Interviewer: An arginine stands out on a helix of this site, amid a run of leucines. The target is a ferric uptake regulator family protein from Acidocella, possibly just one domain of it.

Target sequence: MKTTTKSDCRAALRRARLPDDDTLTRLLMTLRNREETHITAATLAREGDATPKRELEHHLQRLARHRLIGRVPCAATEPVYDTIPHPHSHLIYECTPRQIVDLHVSRETLLTLLQDLLTTHGAAVDVTIRIHAEANDGLPLPAGISTLPD

Starting minibinder: GRIRIIIEIRPFKPDGTLEITIRIRLPFRDPDGEPYTLTIEFFFYFDKNGDFYFDFVLVFKKQ

In silico complex, binder last:
Amino acid sequence: MKTTTKSDCRAALRRARLPDDDTLTRLLMTLRNREETHITAATLAREGDATPKRELEHHLQRLARHRLIGRVPCAATEPVYDTIPHPHSHLIYECTPRQIVDLHVSRETLLTLLQDLLTTHGAAVDVTIRIHAEANDGLPLPAGISTLPD
Amino acid sequence: GRIRIIIEIRPFKPDGTLEITIRIRLPFRDPDGEPYTLTIEFFFYFDKNGDFYFDFVLVFKKQ
Repeated sequence: MKTTTKSDCRAALRRARLPDDDTLTRLLMTLRNREETHITAATLAREGDATPKRELEHHLQRLARHRLIGRVPCAATEPVYDTIPHPHSHLIYECTPRQIVDLHVSRETLLTLLQDLLTTHGAAVDVTIRIHAEANDGLPLPAGISTLPD
Repeated sequence: GRIRIIIEIRPFKPDGTLEITIRIRLPFRDPDGEPYTLTIEFFFYFDKNGDFYFDFVLVFKKQ
């Protein structure tokens, strides 16, 4: 496993058109050198050098918006980030502590699963359709949509 | 138990993107009889040409 250097992180920040200051550079380096790929601001604040959780959350959101890290698209009380920036699938065990695992399942298999679930369910199915009037209703967005080039 | 399907449709973004979430909730029991909820979520993003991608999340939660 490769160790990511400070120079690598500064270059990545510059390519993403973000400031390559010491704060963002150290954060990105910490994230890229972690074994565990799923992380919250709370965990980083607990393990780090006393940077407040609120400030870490701000920086994590910036990194995710610019595709340098990912965000797990789930309705969690606290946002969960992924050191792997490209989209992929997740399994979440809602236990104490919560466990999030990357799923390595093909797109075709997942769409087949969806088709089966929508067509095979017996008599006891409740369906609710919600049409939202506002585009920004608080649901998480995948990082790719917010950073698509012109 | 009862299967619940929730489909959430967002307004078109200015770039023509359409966001649809399909959430399917299934109750089940483990071998010890403890109740769990399985939530299956697809987050679809359709562009103006009809091409799409999605994120997938599978959640197990003890009731």

How does the binder sit?

Designer: Its first and fourth strands pair with target strands, and its side chains cover the helix carrying that arginine, R107. Every structure and binding effect here comes from computation, not measurement. Mutations are always in the binder, and the residues they touch are the target's. Each trial is compared with the reference, the best design so far.

Interviewer: Binder I5 packs against target L118 and V125, and F56 against S89, L103, L110 and L113. How is predicted binding affected by I5V with F56L?

Designer: Negatively. No reliable pose emerges. Both side chains shrink, which may cost packing, but neither can be singled out.

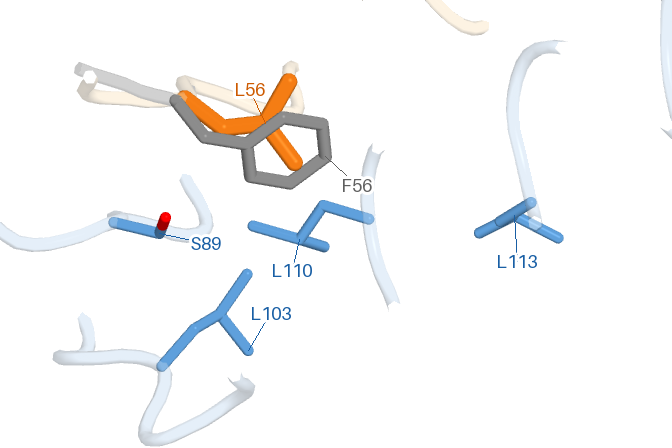
F56L near target S89, L103, L110 and L113, with the old side chain gray, the new one orange and target residues blue. Only one of the repeated predictions is pictured each time, with dashes for its possible hydrogen bonds; the text follows the consensus of the predictions, so the two can differ.

Interviewer: I7 pairs through its backbone with target T128 and R130, while F52 rests on R107 and hydrogen-bonds to it. Does I7V with F52L impair binding?

Designer: Yes, predicted binding is severely impaired, and the placement is uncertain. Losing an aromatic face against the arginine is one possible cause.

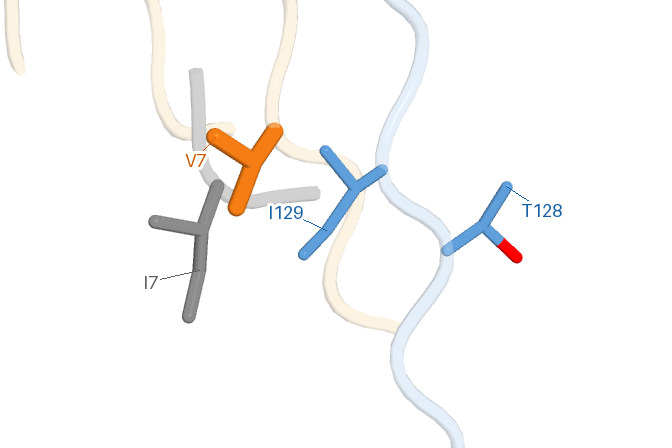
I7V beside target T128 and I129.

Interviewer: E19 has no lasting contact with the target. Imagine a version differing from the reference only by E19Y. How would its affinity compare?

Designer: Much lower predicted affinity, with no dependable pose. The contacts don't explain it.

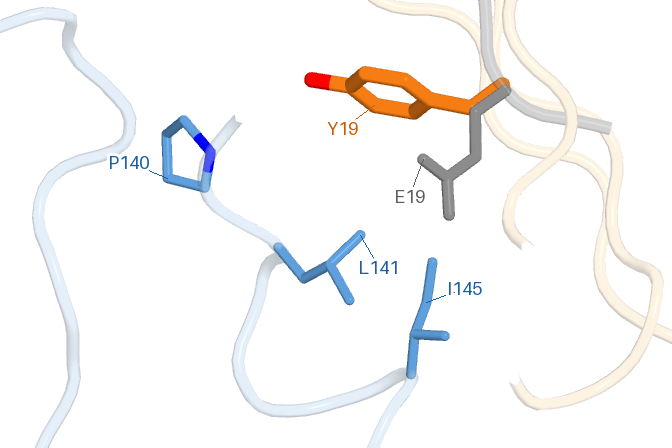
E19Y, laid onto the earlier pose, near target P140, L141 and I145.

Interviewer: R4 grazes target D126, I5 meets L118 and V125, and P11 lies against H132, A133 and E134. If we swap in R4T, I5V and P11V, does the binder hold on differently?

Designer: Yes, it is predicted to lose hold badly, and its position is unresolved. All three sit along one pairing strand, so together they may unsettle it.

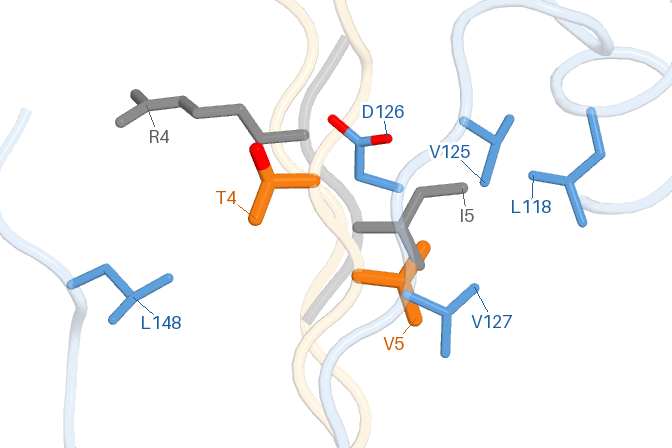
I5V and R4T near target L118, V125, D126 and V127.

Interviewer: F60 packs against target L91 and Y93, its backbone pairing with I92 and E94. Would F60I tighten or loosen the grip?

Designer: Loosen it, by prediction. Isoleucine generally suits a strand, and without a trustworthy pose the reason stays open.

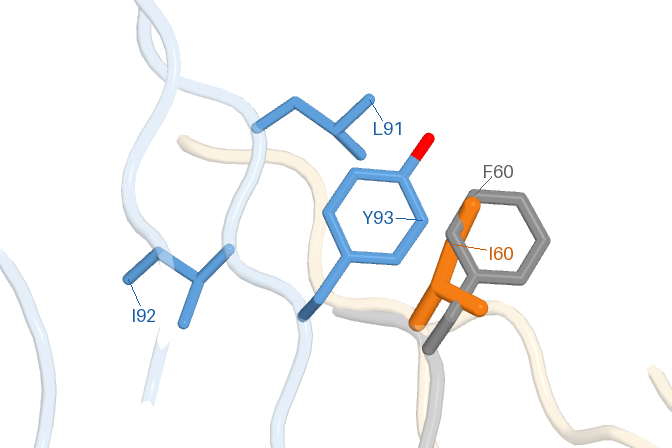
F60I beside target L91, I92 and Y93.

Interviewer: F54 sits against target R107, L110 and L111. Tell me whether F54W leaves binding better or worse than the reference.

Designer: Worse, as modelled, with no settled pose. Tryptophan may be too bulky for that patch of helix.

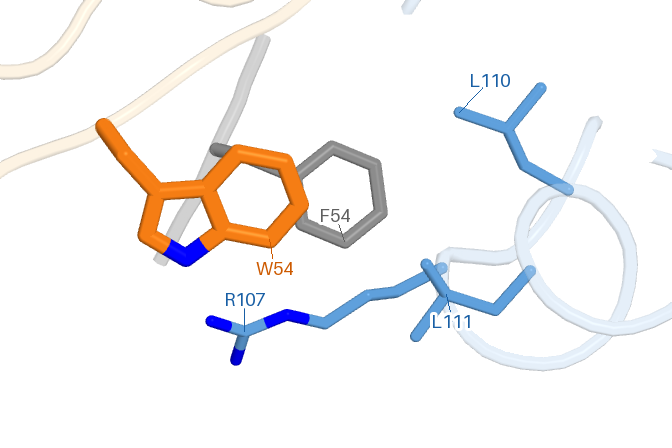
F54W against target R107, L110 and L111.

Interviewer: I6 brushes target T128 and R130, and V59 packs on I92 and E94. How is binding affected by I6T with V59I?

Designer: Negatively, in the prediction. The binder can't be placed with confidence, so I can't separate the added polarity from the added bulk.

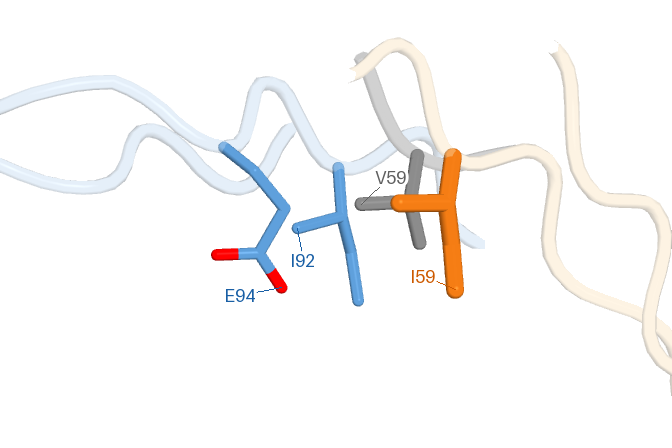
V59I beside target I92 and E94.

Interviewer: R2 forms a salt bridge with target D126. Does R2N impair binding?

Designer: Yes, the computed loss is large, and no clear pose remains. Asparagine is short and neutral, so the missing charge pair is a plausible cause.

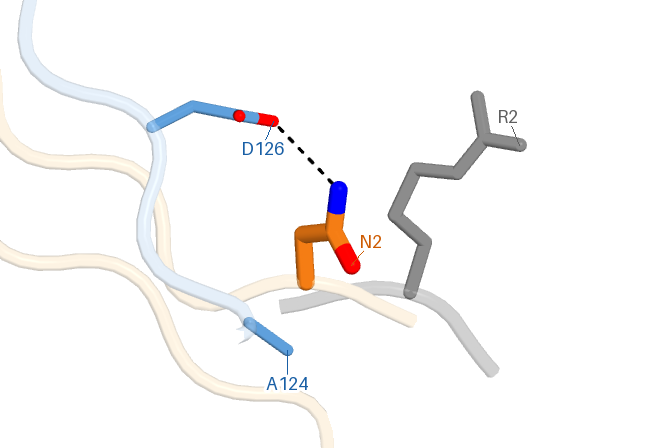
R2N near target A124 and D126.

Interviewer: Return to P11, against target H132, A133 and E134. How would affinity compare with only P11Y?

Designer: Far lower than the reference, the prediction says, with the placement in doubt. Proline's compact, rigid ring may suit the end of the strand pairing better than a large aromatic does.

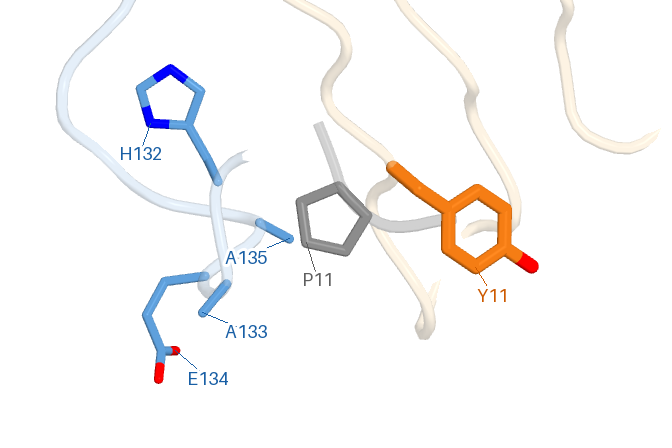
P11Y, laid onto the earlier pose, near target H132, A133, E134 and A135.

Interviewer: F54 and F56 face the target helix, and F60 covers L91 and Y93. If we swap in F54V, F56N and F60E, does the hold change?

Designer: Yes, the predicted hold is far weaker, with no credible pose. Putting an amide and a charge against largely greasy surfaces is probably costly. The starting design is still the reference.

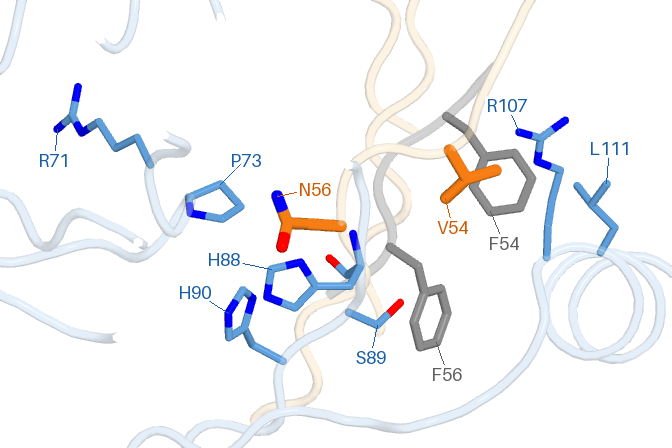
F56N and F54V near target H88, S89, H90, R107 and L111.

Interviewer: I6 skims target T128 and R130, I7 pairs with them, and F54 meets R107, L110 and L111. Would I6M, I7V and F54I tighten or loosen the grip?

Designer: Neither, likely; predicted binding is about level, so the reference stays. M6 packs on T128 and R130, V7 keeps the pairing and reaches I129, and I54 keeps the same helix partners. Binder F42 gains L113 and L117, though binder K13 nears the like-charged R67. In this company, valine at 7 and a nonaromatic 54 are tolerated.

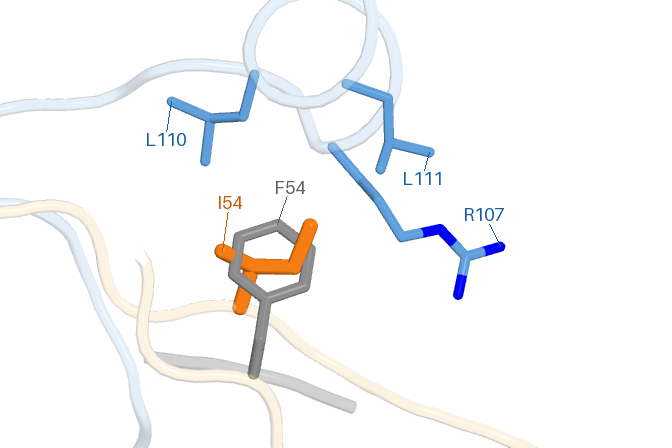
F54I against target R107, L110 and L111.

Interviewer: F12 has no stable target contact, F54 lies on the helix, and F56 spans S89, L103, L110 and L113. Does F12N with F54L and F56A leave binding better or worse?

Designer: Better, as predicted, and this becomes the reference. N12 touches L139, and L54 retains R107, L110 and L111. A56 keeps the backbone pairing with H90, adds a backbone hydrogen bond to S89 and still touches L110. Binder F42 gains L113 and L117, though some packing elsewhere goes. Smaller side chains may let the sheet settle against the helix, but the credit belongs to the set.

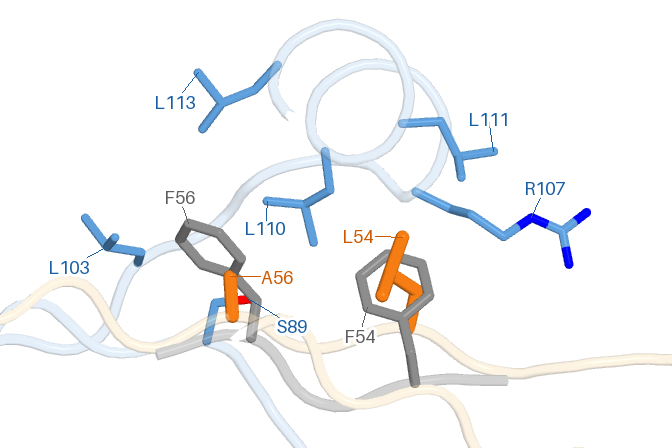
F56A and F54L near target S89, L103, R107, L110, L111 and L113.

Interviewer: F42 now covers target L110, L113, L114 and L117, F52 rests on R107, and L58 pairs with H90 and I92. How is binding affected by F42A, F52Y and L58F?

Designer: Negatively, by computation. Y52 keeps R107, and F58 adds packing on L91, L103, L110 and L113. But A42 retains only L114, and binder I22 and I24 lose the helix. The new ring apparently doesn't make up for the lost coverage.

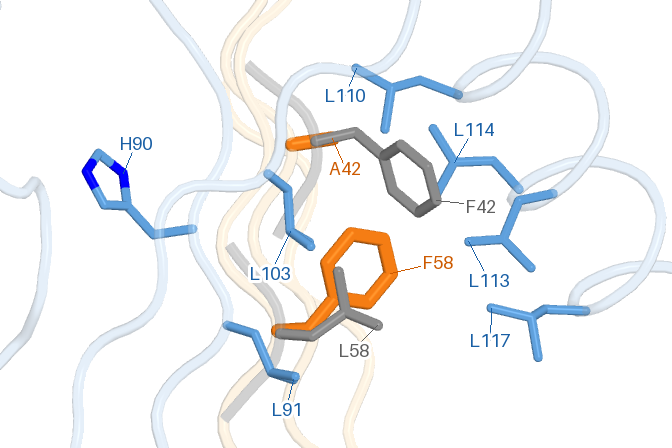
L58F and F42A among target L91, L103, L110, L113, L114 and L117.

Interviewer: L26 only just reaches target H121. Does L26I impair binding?

Designer: No; predicted binding is left intact, and the reference is unchanged. I26 grazes L117 instead. Trading similar side chains at the rim seems to matter little.

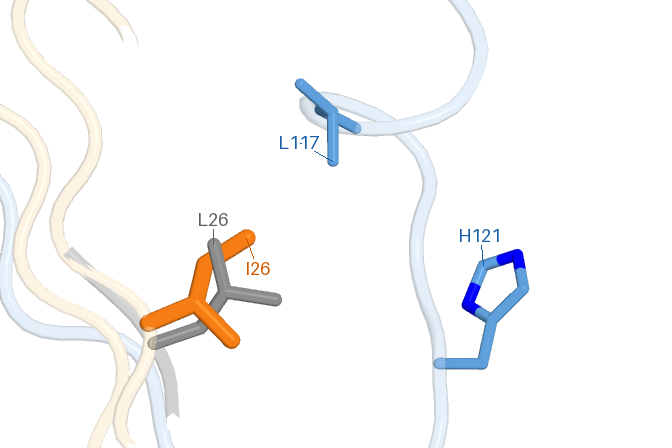
L26I near target L117 and H121.

Interviewer: P14 sits in a loop without a steady target partner, and F60 covers L91 and Y93. Imagine the reference with P14N and F60I. How would affinity compare?

Designer: Higher predicted affinity, so both carry forward. I60 keeps the same partners, N14 brushes R65, and binder K13 gains A135, while a few contacts elsewhere drop away. F60I alone scores worse in the starting design, so either P14N or the changed background probably matters. Removing proline may let the loop adjust.

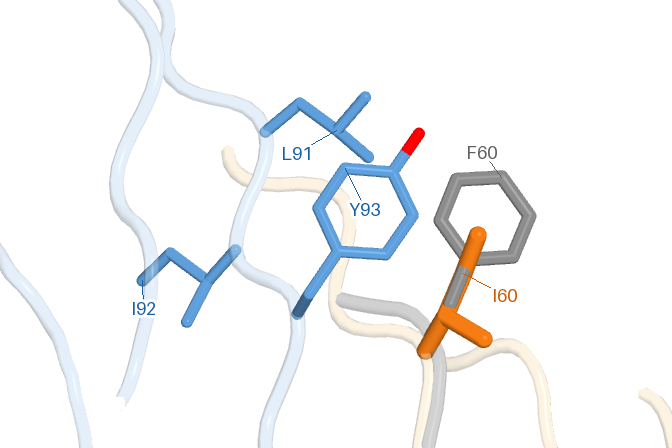
F60I beside target L91, I92 and Y93.

Interviewer: D55 packs against target H88. If we swap in D55W, does the binder hold on differently?

Designer: Yes, it is expected to hold on better, and this is the new reference. W55 touches both P87 and H88, although binder F43 loses P73. This mutation stands alone, so it earns the credit. A broad indole probably fits proline and histidine rings better than a small carboxylate does.

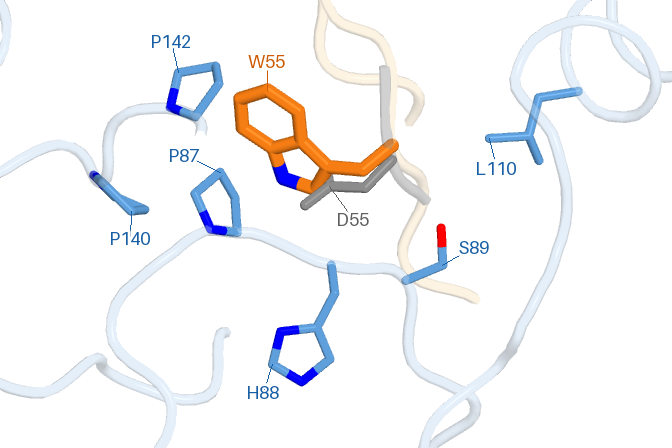
D55W near target P87, H88, S89, P140 and P142.

Interviewer: R10 hydrogen-bonds to target H132, A56 touches L110, and V59 packs on I92. Would R10Q, A56G and V59K tighten or loosen the grip?

Designer: Loosen it, in the model. Q10 still touches H132 but loses the hydrogen bond, G56 keeps its backbone bonds but loses L110, and K59 stays on I92. Binder P11 and K13 also lose contacts with A133 through A135. Several small losses may add up.

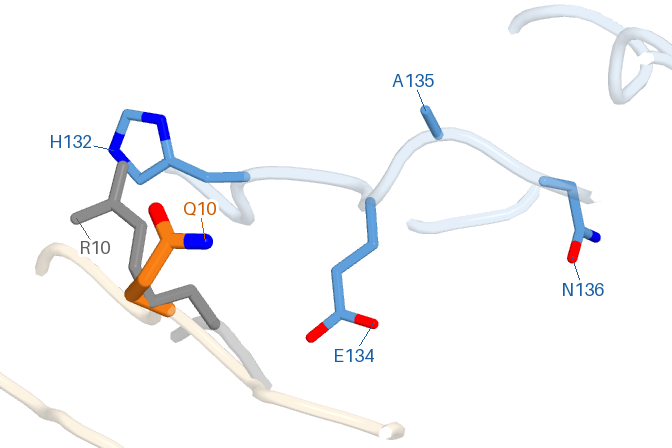
R10Q near target H132, E134, A135 and N136.

Interviewer: F52 packs on target R107 and L111, A56 bonds through its backbone to S89 and H90, and V59 meets I92. Is binding better or worse with F52L, A56P and V59N?

Designer: Far worse, the prediction says, and the pose moves. L52 has no lasting contact, and P56 loses those backbone bonds and merely skims the helix. N59 gains a hydrogen bond to the backbone of P73. Proline lacks an amide hydrogen, so it likely breaks the strand pairing, though the loss at 52 may contribute too.

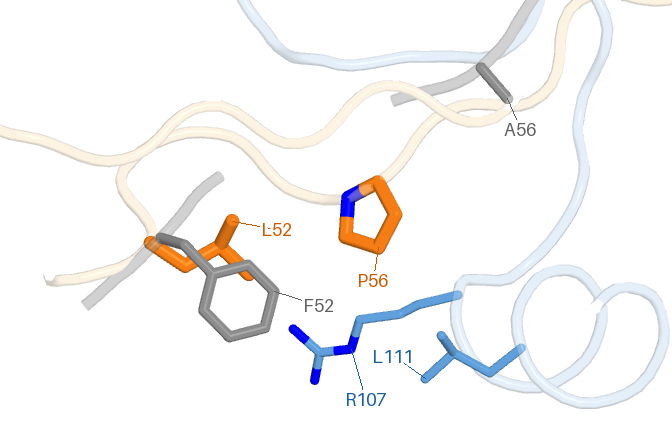
A56P and F52L near target R107 and L111, with the old binder laid onto the new pose.

Interviewer: I9 pairs with target R130 and H132 and packs on I131, R10 bonds to H132, and V59 touches I92. How is binding affected by I9E, R10T and V59Y?

Designer: Negatively, as computed. Y59 adds contact with P73, but E9 hardly reaches I131, and T10 takes up backbone pairing with it. The first strand slips register, and binder R2 loses its salt bridge to D126. A charge facing the greasy I131 may drive the slip.

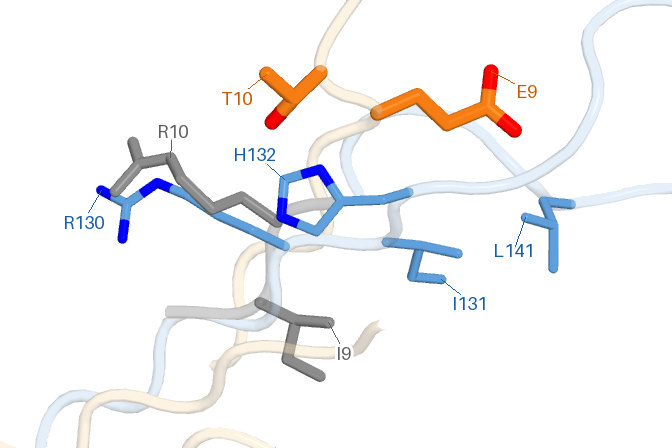
R10T and I9E near target R130, I131, H132 and L141, with the old binder laid onto the new pose.

Interviewer: Which design comes out best overall?

Designer: The one carrying F12N, P14N, F54L, D55W, F56A and F60I. Its predicted binding is far better than the starting design's, and its modelled interface is confident.

Final sequence: GRIRIIIEIRPNKNDGTLEITIRIRLPFRDPDGEPYTLTIEFFFYFDKNGDFYLWAVLVIKKQ

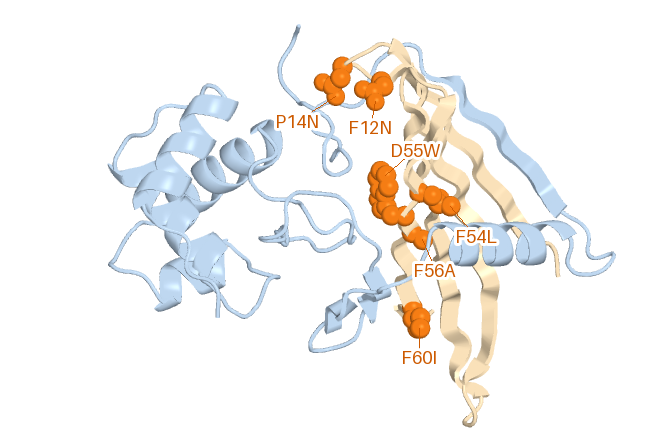
The final complex, with the target pale blue, the binder pale orange and side chains that differ from the start as orange spheres.

Interviewer: So what does this target want from a binder?

Designer: The predictions favor two paired strand edges with hydrophobic cover between them. Binder I3, I5, I7 and I9 pair along target A124 to H132, while A56, L58 and I60 pair along H90 to E94. Binder F42, F44, I22 and I24 cover the helix leucines.

They also favor an aromatic at binder position 52 against target R107, a medium aliphatic at 54 and a small alanine at 56, though those preferences come from combined mutations. Tryptophan at 55, against target P87 and H88, is the one isolated gain. Around the edges, keep binder R2 for target D126, E8 for R130, R10 for H132, and proline at 11.

Avoid tyrosine at 11 or 19 and tryptophan at 54, each predicted to weaken the starting design. Be wary of proline within a pairing strand, charges facing hydrophobic residues, and stripping the ring from position 42.